The target was a bacterial HMA domain-containing protein: MHTTQRLTIPIDGLGCGGALRAEGVLSRLPGVIRAYVNPATEMGYVEYDPGQFDLSHLRSALARAGFEAGPPSIR

The starting binder was an antibody Fv: VH: DVHLQESGPGLVKPSQSLSLTCYVTGYSITRVDALTWIRQFPGNKLEWMGYIKKKGKTSYNPSLKNRISITRDTSKNQFFLKLNSVTAEDTASYYCAAEITRNNEPMAYWGQGTTLTVSS VL: QIVLTQSPAIMSASPGEKVTLTCSASSTISSSYFYWYQQKPGSSPKLWIYSNSWRMSGVPARFSGSGSGTSYSLTISSLEAEDGASYFCHQIGSLPFTFGGGTKLEIK

The site lay mainly on the target's strands, where Y36, M43 and Y45 offered packing surface among the charged R6, D12, R34, E42 and E47. It extended to the P39–A40–T41 loop, the C-terminal tail and a helix bearing L20 and E23. VH covered the area around T8, A40 and T41, while VL gathered around Y36.

Residues are numbered sequentially along each chain, not by an antibody scheme. Every structure and effect here came from comparing computed models, and nothing was measured. Each mutant was built on, and judged against, the best design so far, called the reference.

The first replacement was VH K55R, in CDR-H2, where the lysine formed a salt bridge with target D12. Predicted engagement of the target was essentially unchanged. Arginine kept the bridge, although VH N104 stopped packing against target R6. Either positive side chain seemed to serve, and the lysine stayed.

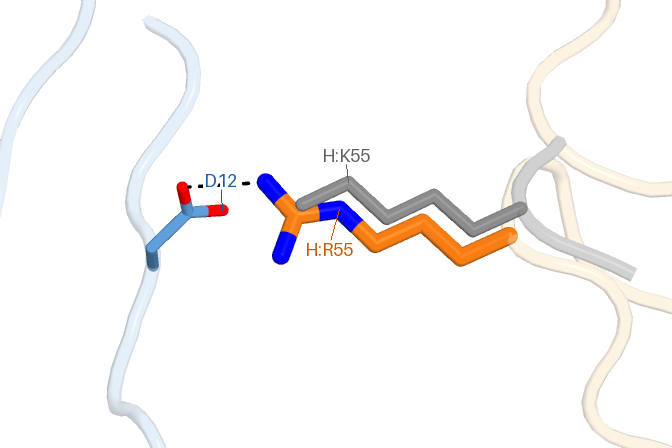
VH K55R beside target D12, with the old side chain gray, the new one orange and target residues blue. Here and below, any dashes link polar atoms that lie close in one sampled model; the description keeps to bonds found in a majority of the models.

VH T101, in CDR-H3, packed against target T8, M43 and Y45 and hydrogen-bonded to Y45. Introduced into the reference, T101I produced a loss in predicted binding. The model could no longer place the binder reliably. Isoleucine is branched like threonine but larger and without a hydroxyl, so crowding or the missing hydrogen bond may have been responsible.

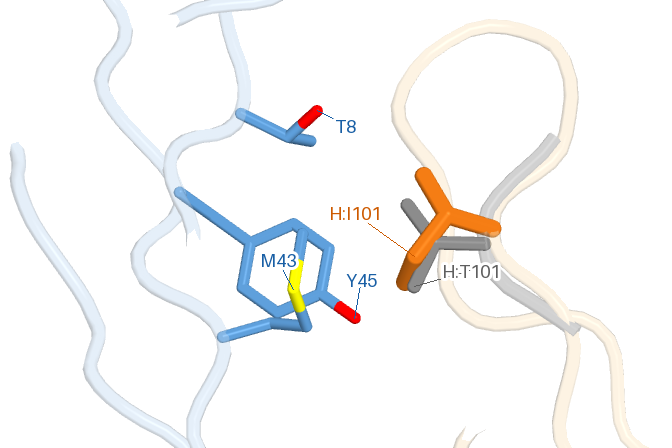
VH T101I with target T8, M43 and Y45.

The next replacement, VH S59N, altered a CDR-H2 serine that had no consistent contact with the target. The computed outcome for binding was no real change. Asparagine did not engage the target either, which probably explained the indifference.

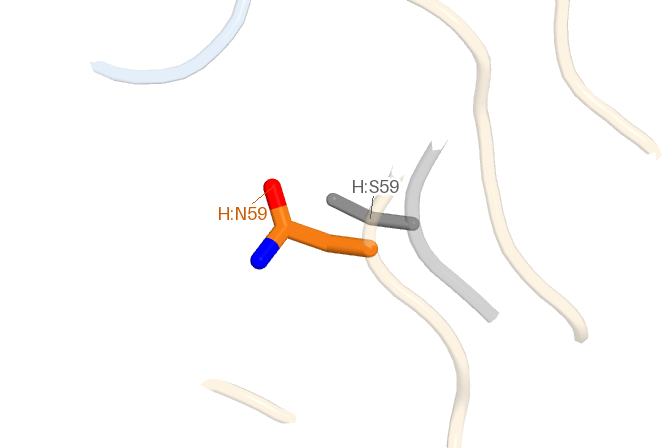
VH S59N, with no target residue near enough to be drawn.

VL S51, in CDR-L2, made side-chain and backbone hydrogen bonds with target R34 and packed against target Y36. Modelled binding by the S51T mutant resembled that of the reference. Threonine kept only the packing, and VL Y50 and W54 also gave up contacts. New ones, from VH D33 to target M43 and from CDR-L1 to target L20, may have compensated. The serine stayed.

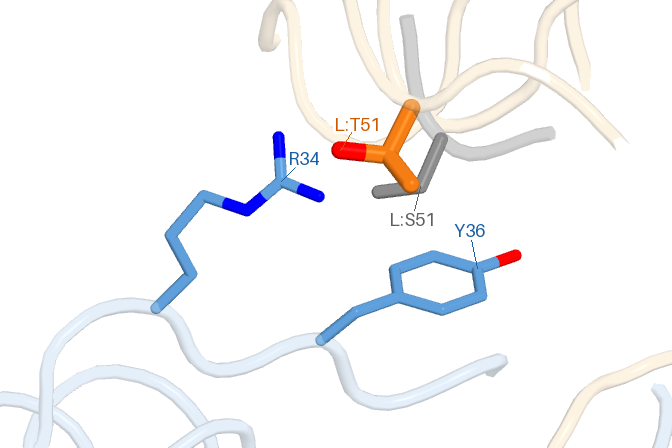
VL S51T with target R34 and Y36.

VL Y35, in CDR-L1, lay against target Y36 and hydrogen-bonded to both Y36 and N38. With Y35R, predicted engagement waned. No dependable arrangement of the complex emerged. A long, positively charged side chain was plausibly hard to accommodate beside these uncharged target residues.

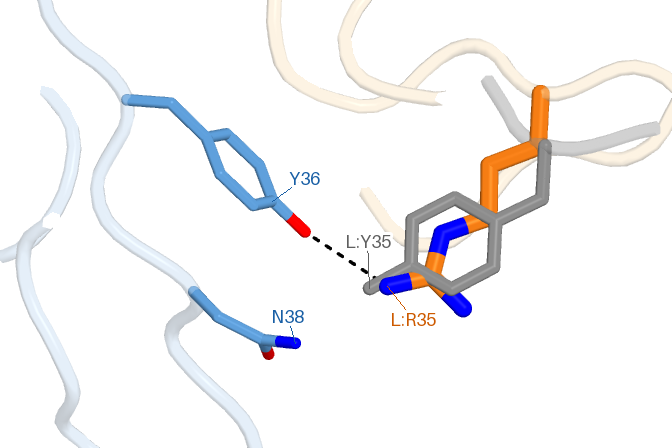
VL Y35R with target Y36 and N38.

The mutant VH P106D + VL Y33T altered both chains. The proline, in CDR-H3, rested on target Y45, while the tyrosine, in CDR-L1, packed against target L20, Y36 and P39 and hydrogen-bonded to the V37 backbone. Together the replacements produced a loss in predicted binding, and the binder's position became uncertain. A charge beside an aromatic ring or the removal of a broad packing surface could each have hurt, but the pair did not separate them.

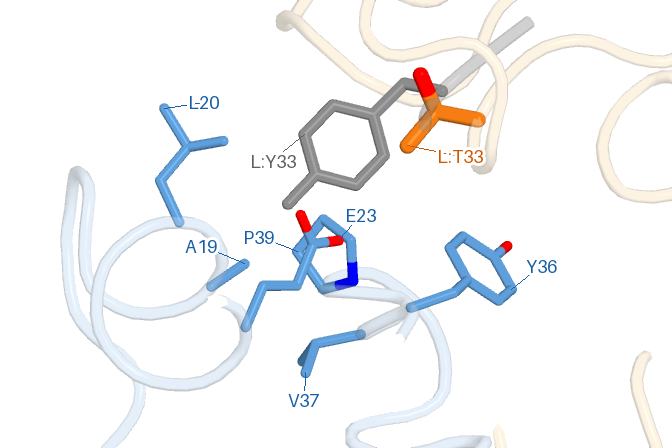
VL Y33T with surrounding target residues, including L20, Y36, V37 and P39.

Next came VL W54Y, in CDR-L2. The tryptophan spread across target R6, R34, Y36 and Y45 and hydrogen-bonded to E47. The computed outcome for binding was a decline. The model settled on no trustworthy complex, so there were no contacts to explain it. Although both residues are aromatic, tyrosine differs in shape and in where its polar group points, and it may have fitted poorly.

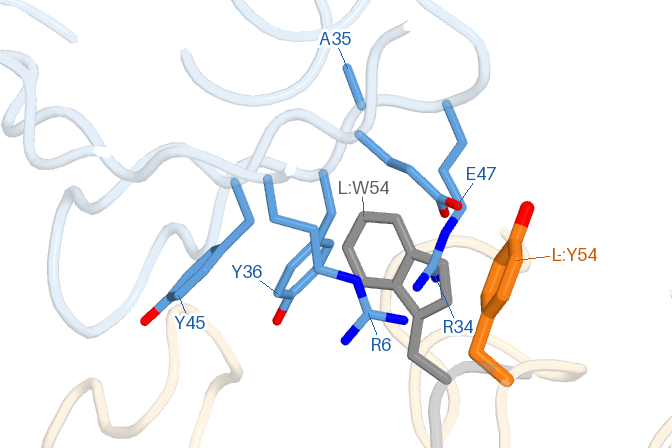
VL W54Y with nearby target residues, including R6, R34, Y36, Y45 and E47.

VL F97, in CDR-L3, packed against target A40. Predicted binding by the F97M mutant surpassed that of the reference, and the replacement was carried forward. Methionine only grazed A40, so added contact did not explain the gain. A flexible chain may have sat more easily than a rigid ring beside the target loop.

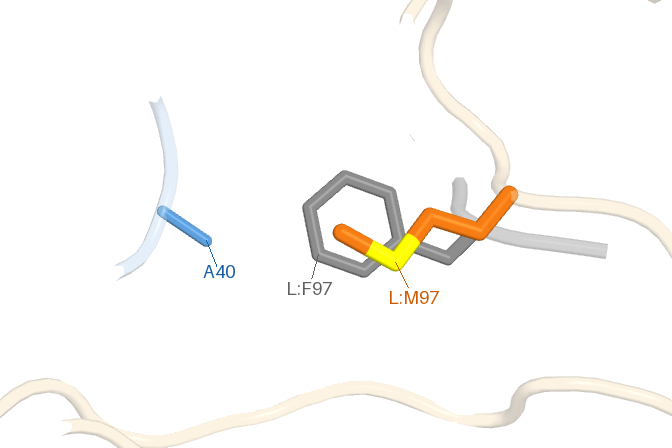
VL F97M with target A40.

VH A34, in CDR-H1, only just reached target T41. With A34L, predicted engagement intensified greatly, and this mutant became the reference. Leucine packed against both target A40 and T41, probably filling space that alanine had left empty with a nonpolar group suited to their methyls. The gain came even though VH K53 lost its salt bridge with target E42.

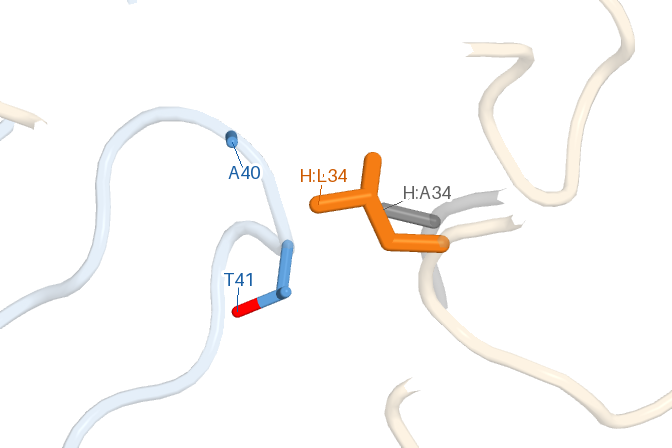
VH A34L with target A40 and T41.

VL Y35F + S51W replaced two residues that lay against target Y36, the tyrosine also bonding to target Y36 and N38 and the serine to target R34. In the reference, the pair produced a large loss in predicted binding. F35 made no lasting contact, and W51 packed against target Y36 and Y45 without bonding to R34. The VH K53 bridge returned, but VH T101, VH N104 and VL Y33 each lost some packing. The bulky tryptophan may have displaced its neighbors, though neither replacement was tested alone.

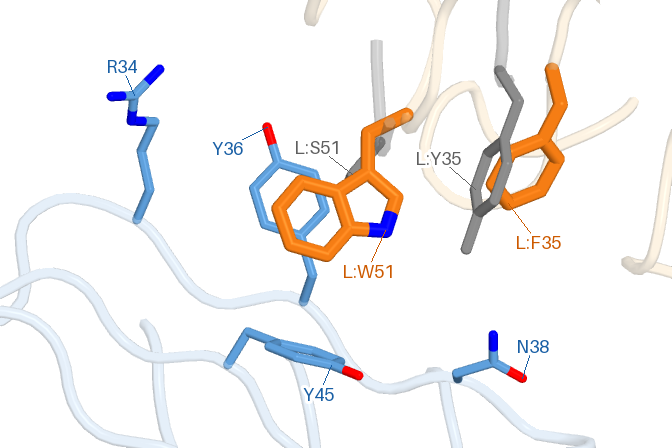
VL Y35F + S51W with target R34, Y36, N38 and Y45.

VH P106F put an aromatic ring where proline rested on target Y45. The modelled outcome for binding was a decline. Phenylalanine still met Y45, but despite some new contacts elsewhere, VH N104 lost its packing on target T8, and VL S32 and Y35 lost theirs on target Y36. The ring was perhaps too bulky for the space.

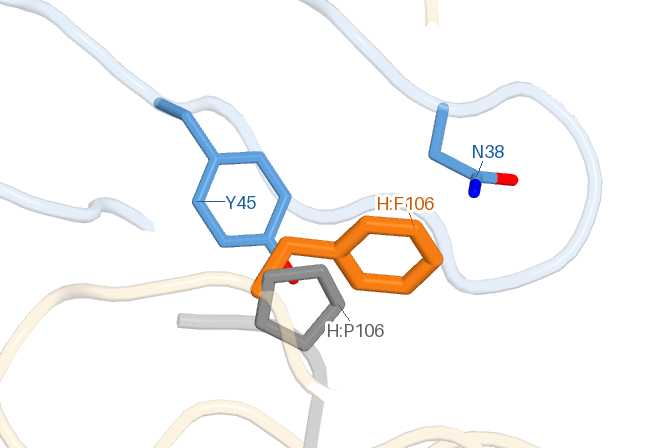
VH P106F with target N38 and Y45.

VH K55R was tried again, now alongside VH L34 and VL M97, with the lysine still paired to target D12. Predicted binding resembled that of the reference. Arginine this time bridged to both target D12 and E42, but exposed salt bridges compete with water and often add little. The lysine was again retained.

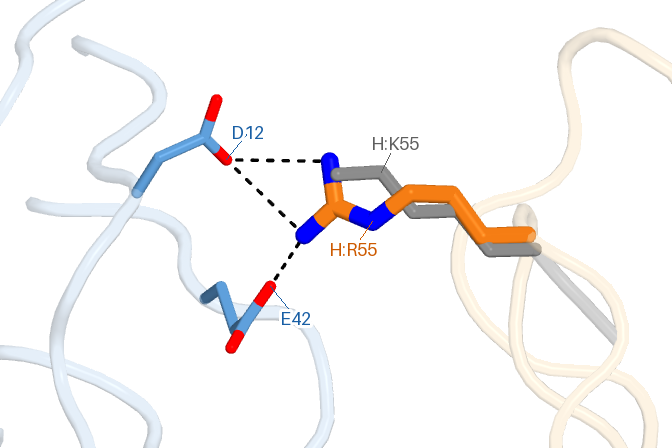
VH K55R with target D12 and E42.

VH K53, in CDR-H2, packed against target A40 in this reference. With K53Y, predicted engagement waned. Tyrosine packed against target T41 and E42 instead and hydrogen-bonded to E42. These contacts did not explain the decline, though a flexible positive side chain may better suit the acidic neighborhood.

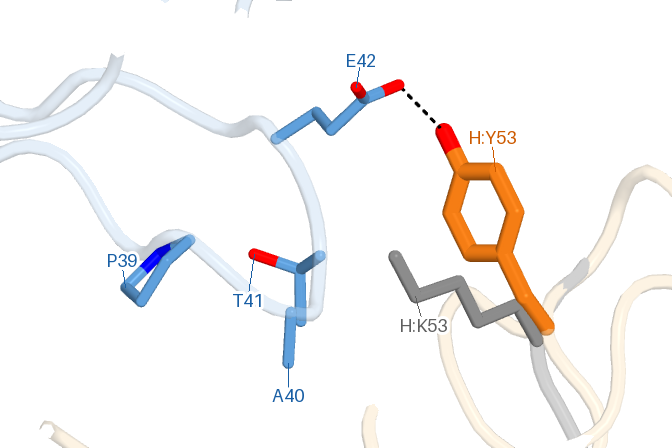
VH K53Y with target P39, A40, T41 and E42.

VL F34M + Y35T replaced adjacent CDR-L1 residues. The phenylalanine had no stable target contact, whereas the tyrosine engaged target Y36 and N38. The pair produced a gain in predicted binding, and both were carried forward. Neither new residue touched the target consistently. VH K53 regained its bridge to target E42, and VL S32 stopped packing on target Y36. Slimmer side chains may have let the loops settle better, but neither replacement could be credited alone. Evidently the hydrogen bonds of Y35 were dispensable in this setting.

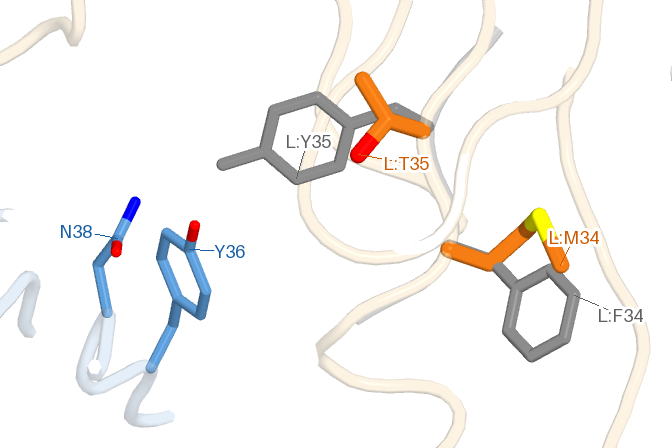
VL F34M + Y35T with target Y36 and N38.

VH P106S put a small polar residue in place of the proline lying on target Y45. The computed outcome for binding was a decline. Serine still touched Y45, while VL Y50 lost its hydrogen bond to target R6. Serine offers less nonpolar surface and restrains a loop less, and either could have mattered.

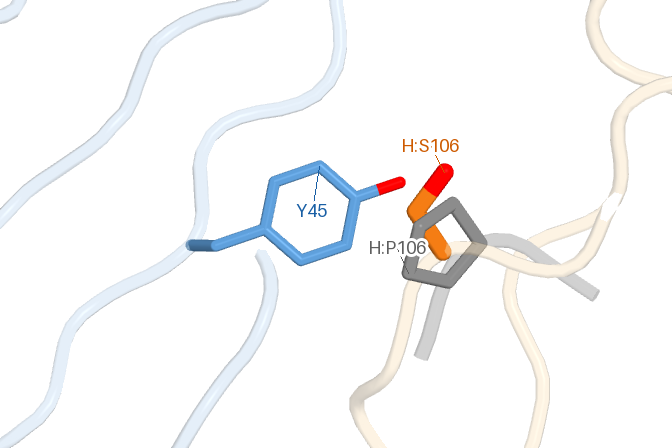
VH P106S with target Y45.

VH P106L replaced the same proline, against target Y45, with a branched hydrocarbon. Predicted binding resembled that of the reference, which kept its proline. Leucine packed on Y45, and VL Y33 gained a hydrogen bond to the target L20 backbone. The VL Y50 bond to target R6 and the VH N104 packing on target T8 disappeared, so those losses alone were unlikely to explain the serine and phenylalanine results. A medium-sized aliphatic residue seemed to be what mattered.

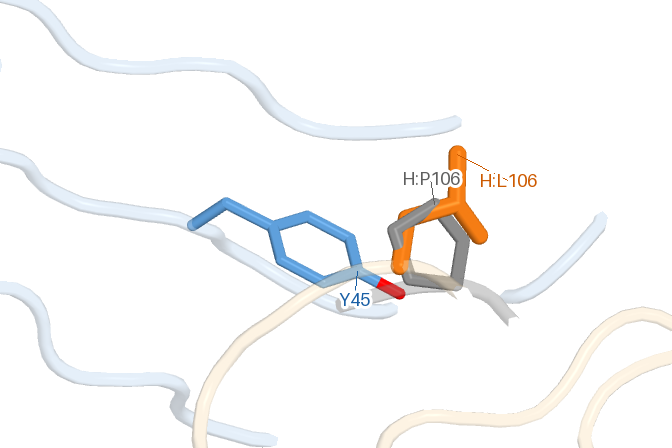
VH P106L with target Y45.

VL W54T shrank the tryptophan that covered target R6, R34, Y36 and Y45 and bonded to E47. Predicted engagement persisted about unchanged, and the tryptophan stayed. Threonine only hydrogen-bonded to target R34, while contacts elsewhere were both gained and lost. The earlier decline with tyrosine was therefore hard to blame on lost surface alone. Poor fit remained plausible, although the reference had changed in between.

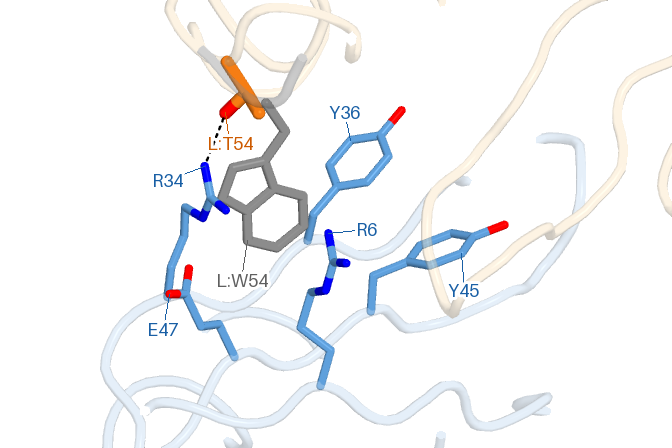
VL W54T with target R6, R34, Y36, Y45 and E47.

The best design carried VH A34L and VL F34M + Y35T + F97M. Its interface was modelled with confidence, and its predicted binding far exceeded that of the starting antibody.

Its sequence was: VH: DVHLQESGPGLVKPSQSLSLTCYVTGYSITRVDLLTWIRQFPGNKLEWMGYIKKKGKTSYNPSLKNRISITRDTSKNQFFLKLNSVTAEDTASYYCAAEITRNNEPMAYWGQGTTLTVSS VL: QIVLTQSPAIMSASPGEKVTLTCSASSTISSSYMTWYQQKPGSSPKLWIYSNSWRMSGVPARFSGSGSGTSYSLTISSLEAEDGASYFCHQIGSLPMTFGGGTKLEIK

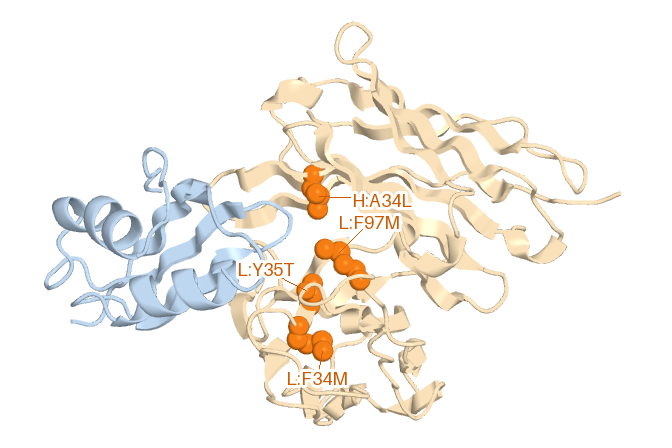
The final complex, with the target pale blue, the binder pale orange and side chains that differ from the start as orange spheres.

For this target, the predictions favored nonpolar packing against the A40–T41 loop, most clearly from leucine at VH 34, with methionine preferred to phenylalanine at VL 97. At target Y45 they favored the small, hydrogen-bonding threonine at VH 101 and proline or leucine at VH 106. Near target D12 and E42 they favored lysine at VH 53 and either lysine or arginine at VH 55.

The rest of the modelled interface relied on VH N104 along target R6–T8 and R75, and on VL Y33, Y50, S51 and W54 around target Y36, although N104 and Y50 were never varied. VL 51 accepted serine or threonine, VL 54 accepted tryptophan or threonine, and VL 35 did best as threonine beside methionine at VL 34.

The predictions argued against isoleucine at VH 101, phenylalanine or serine at VH 106, arginine at VL 35 and tyrosine at VH 53 or VL 54. They also disfavored VH P106D + VL Y33T and especially VL Y35F + S51W. Overall, they appeared to reward side chains that fitted the available space more than additional polar contacts.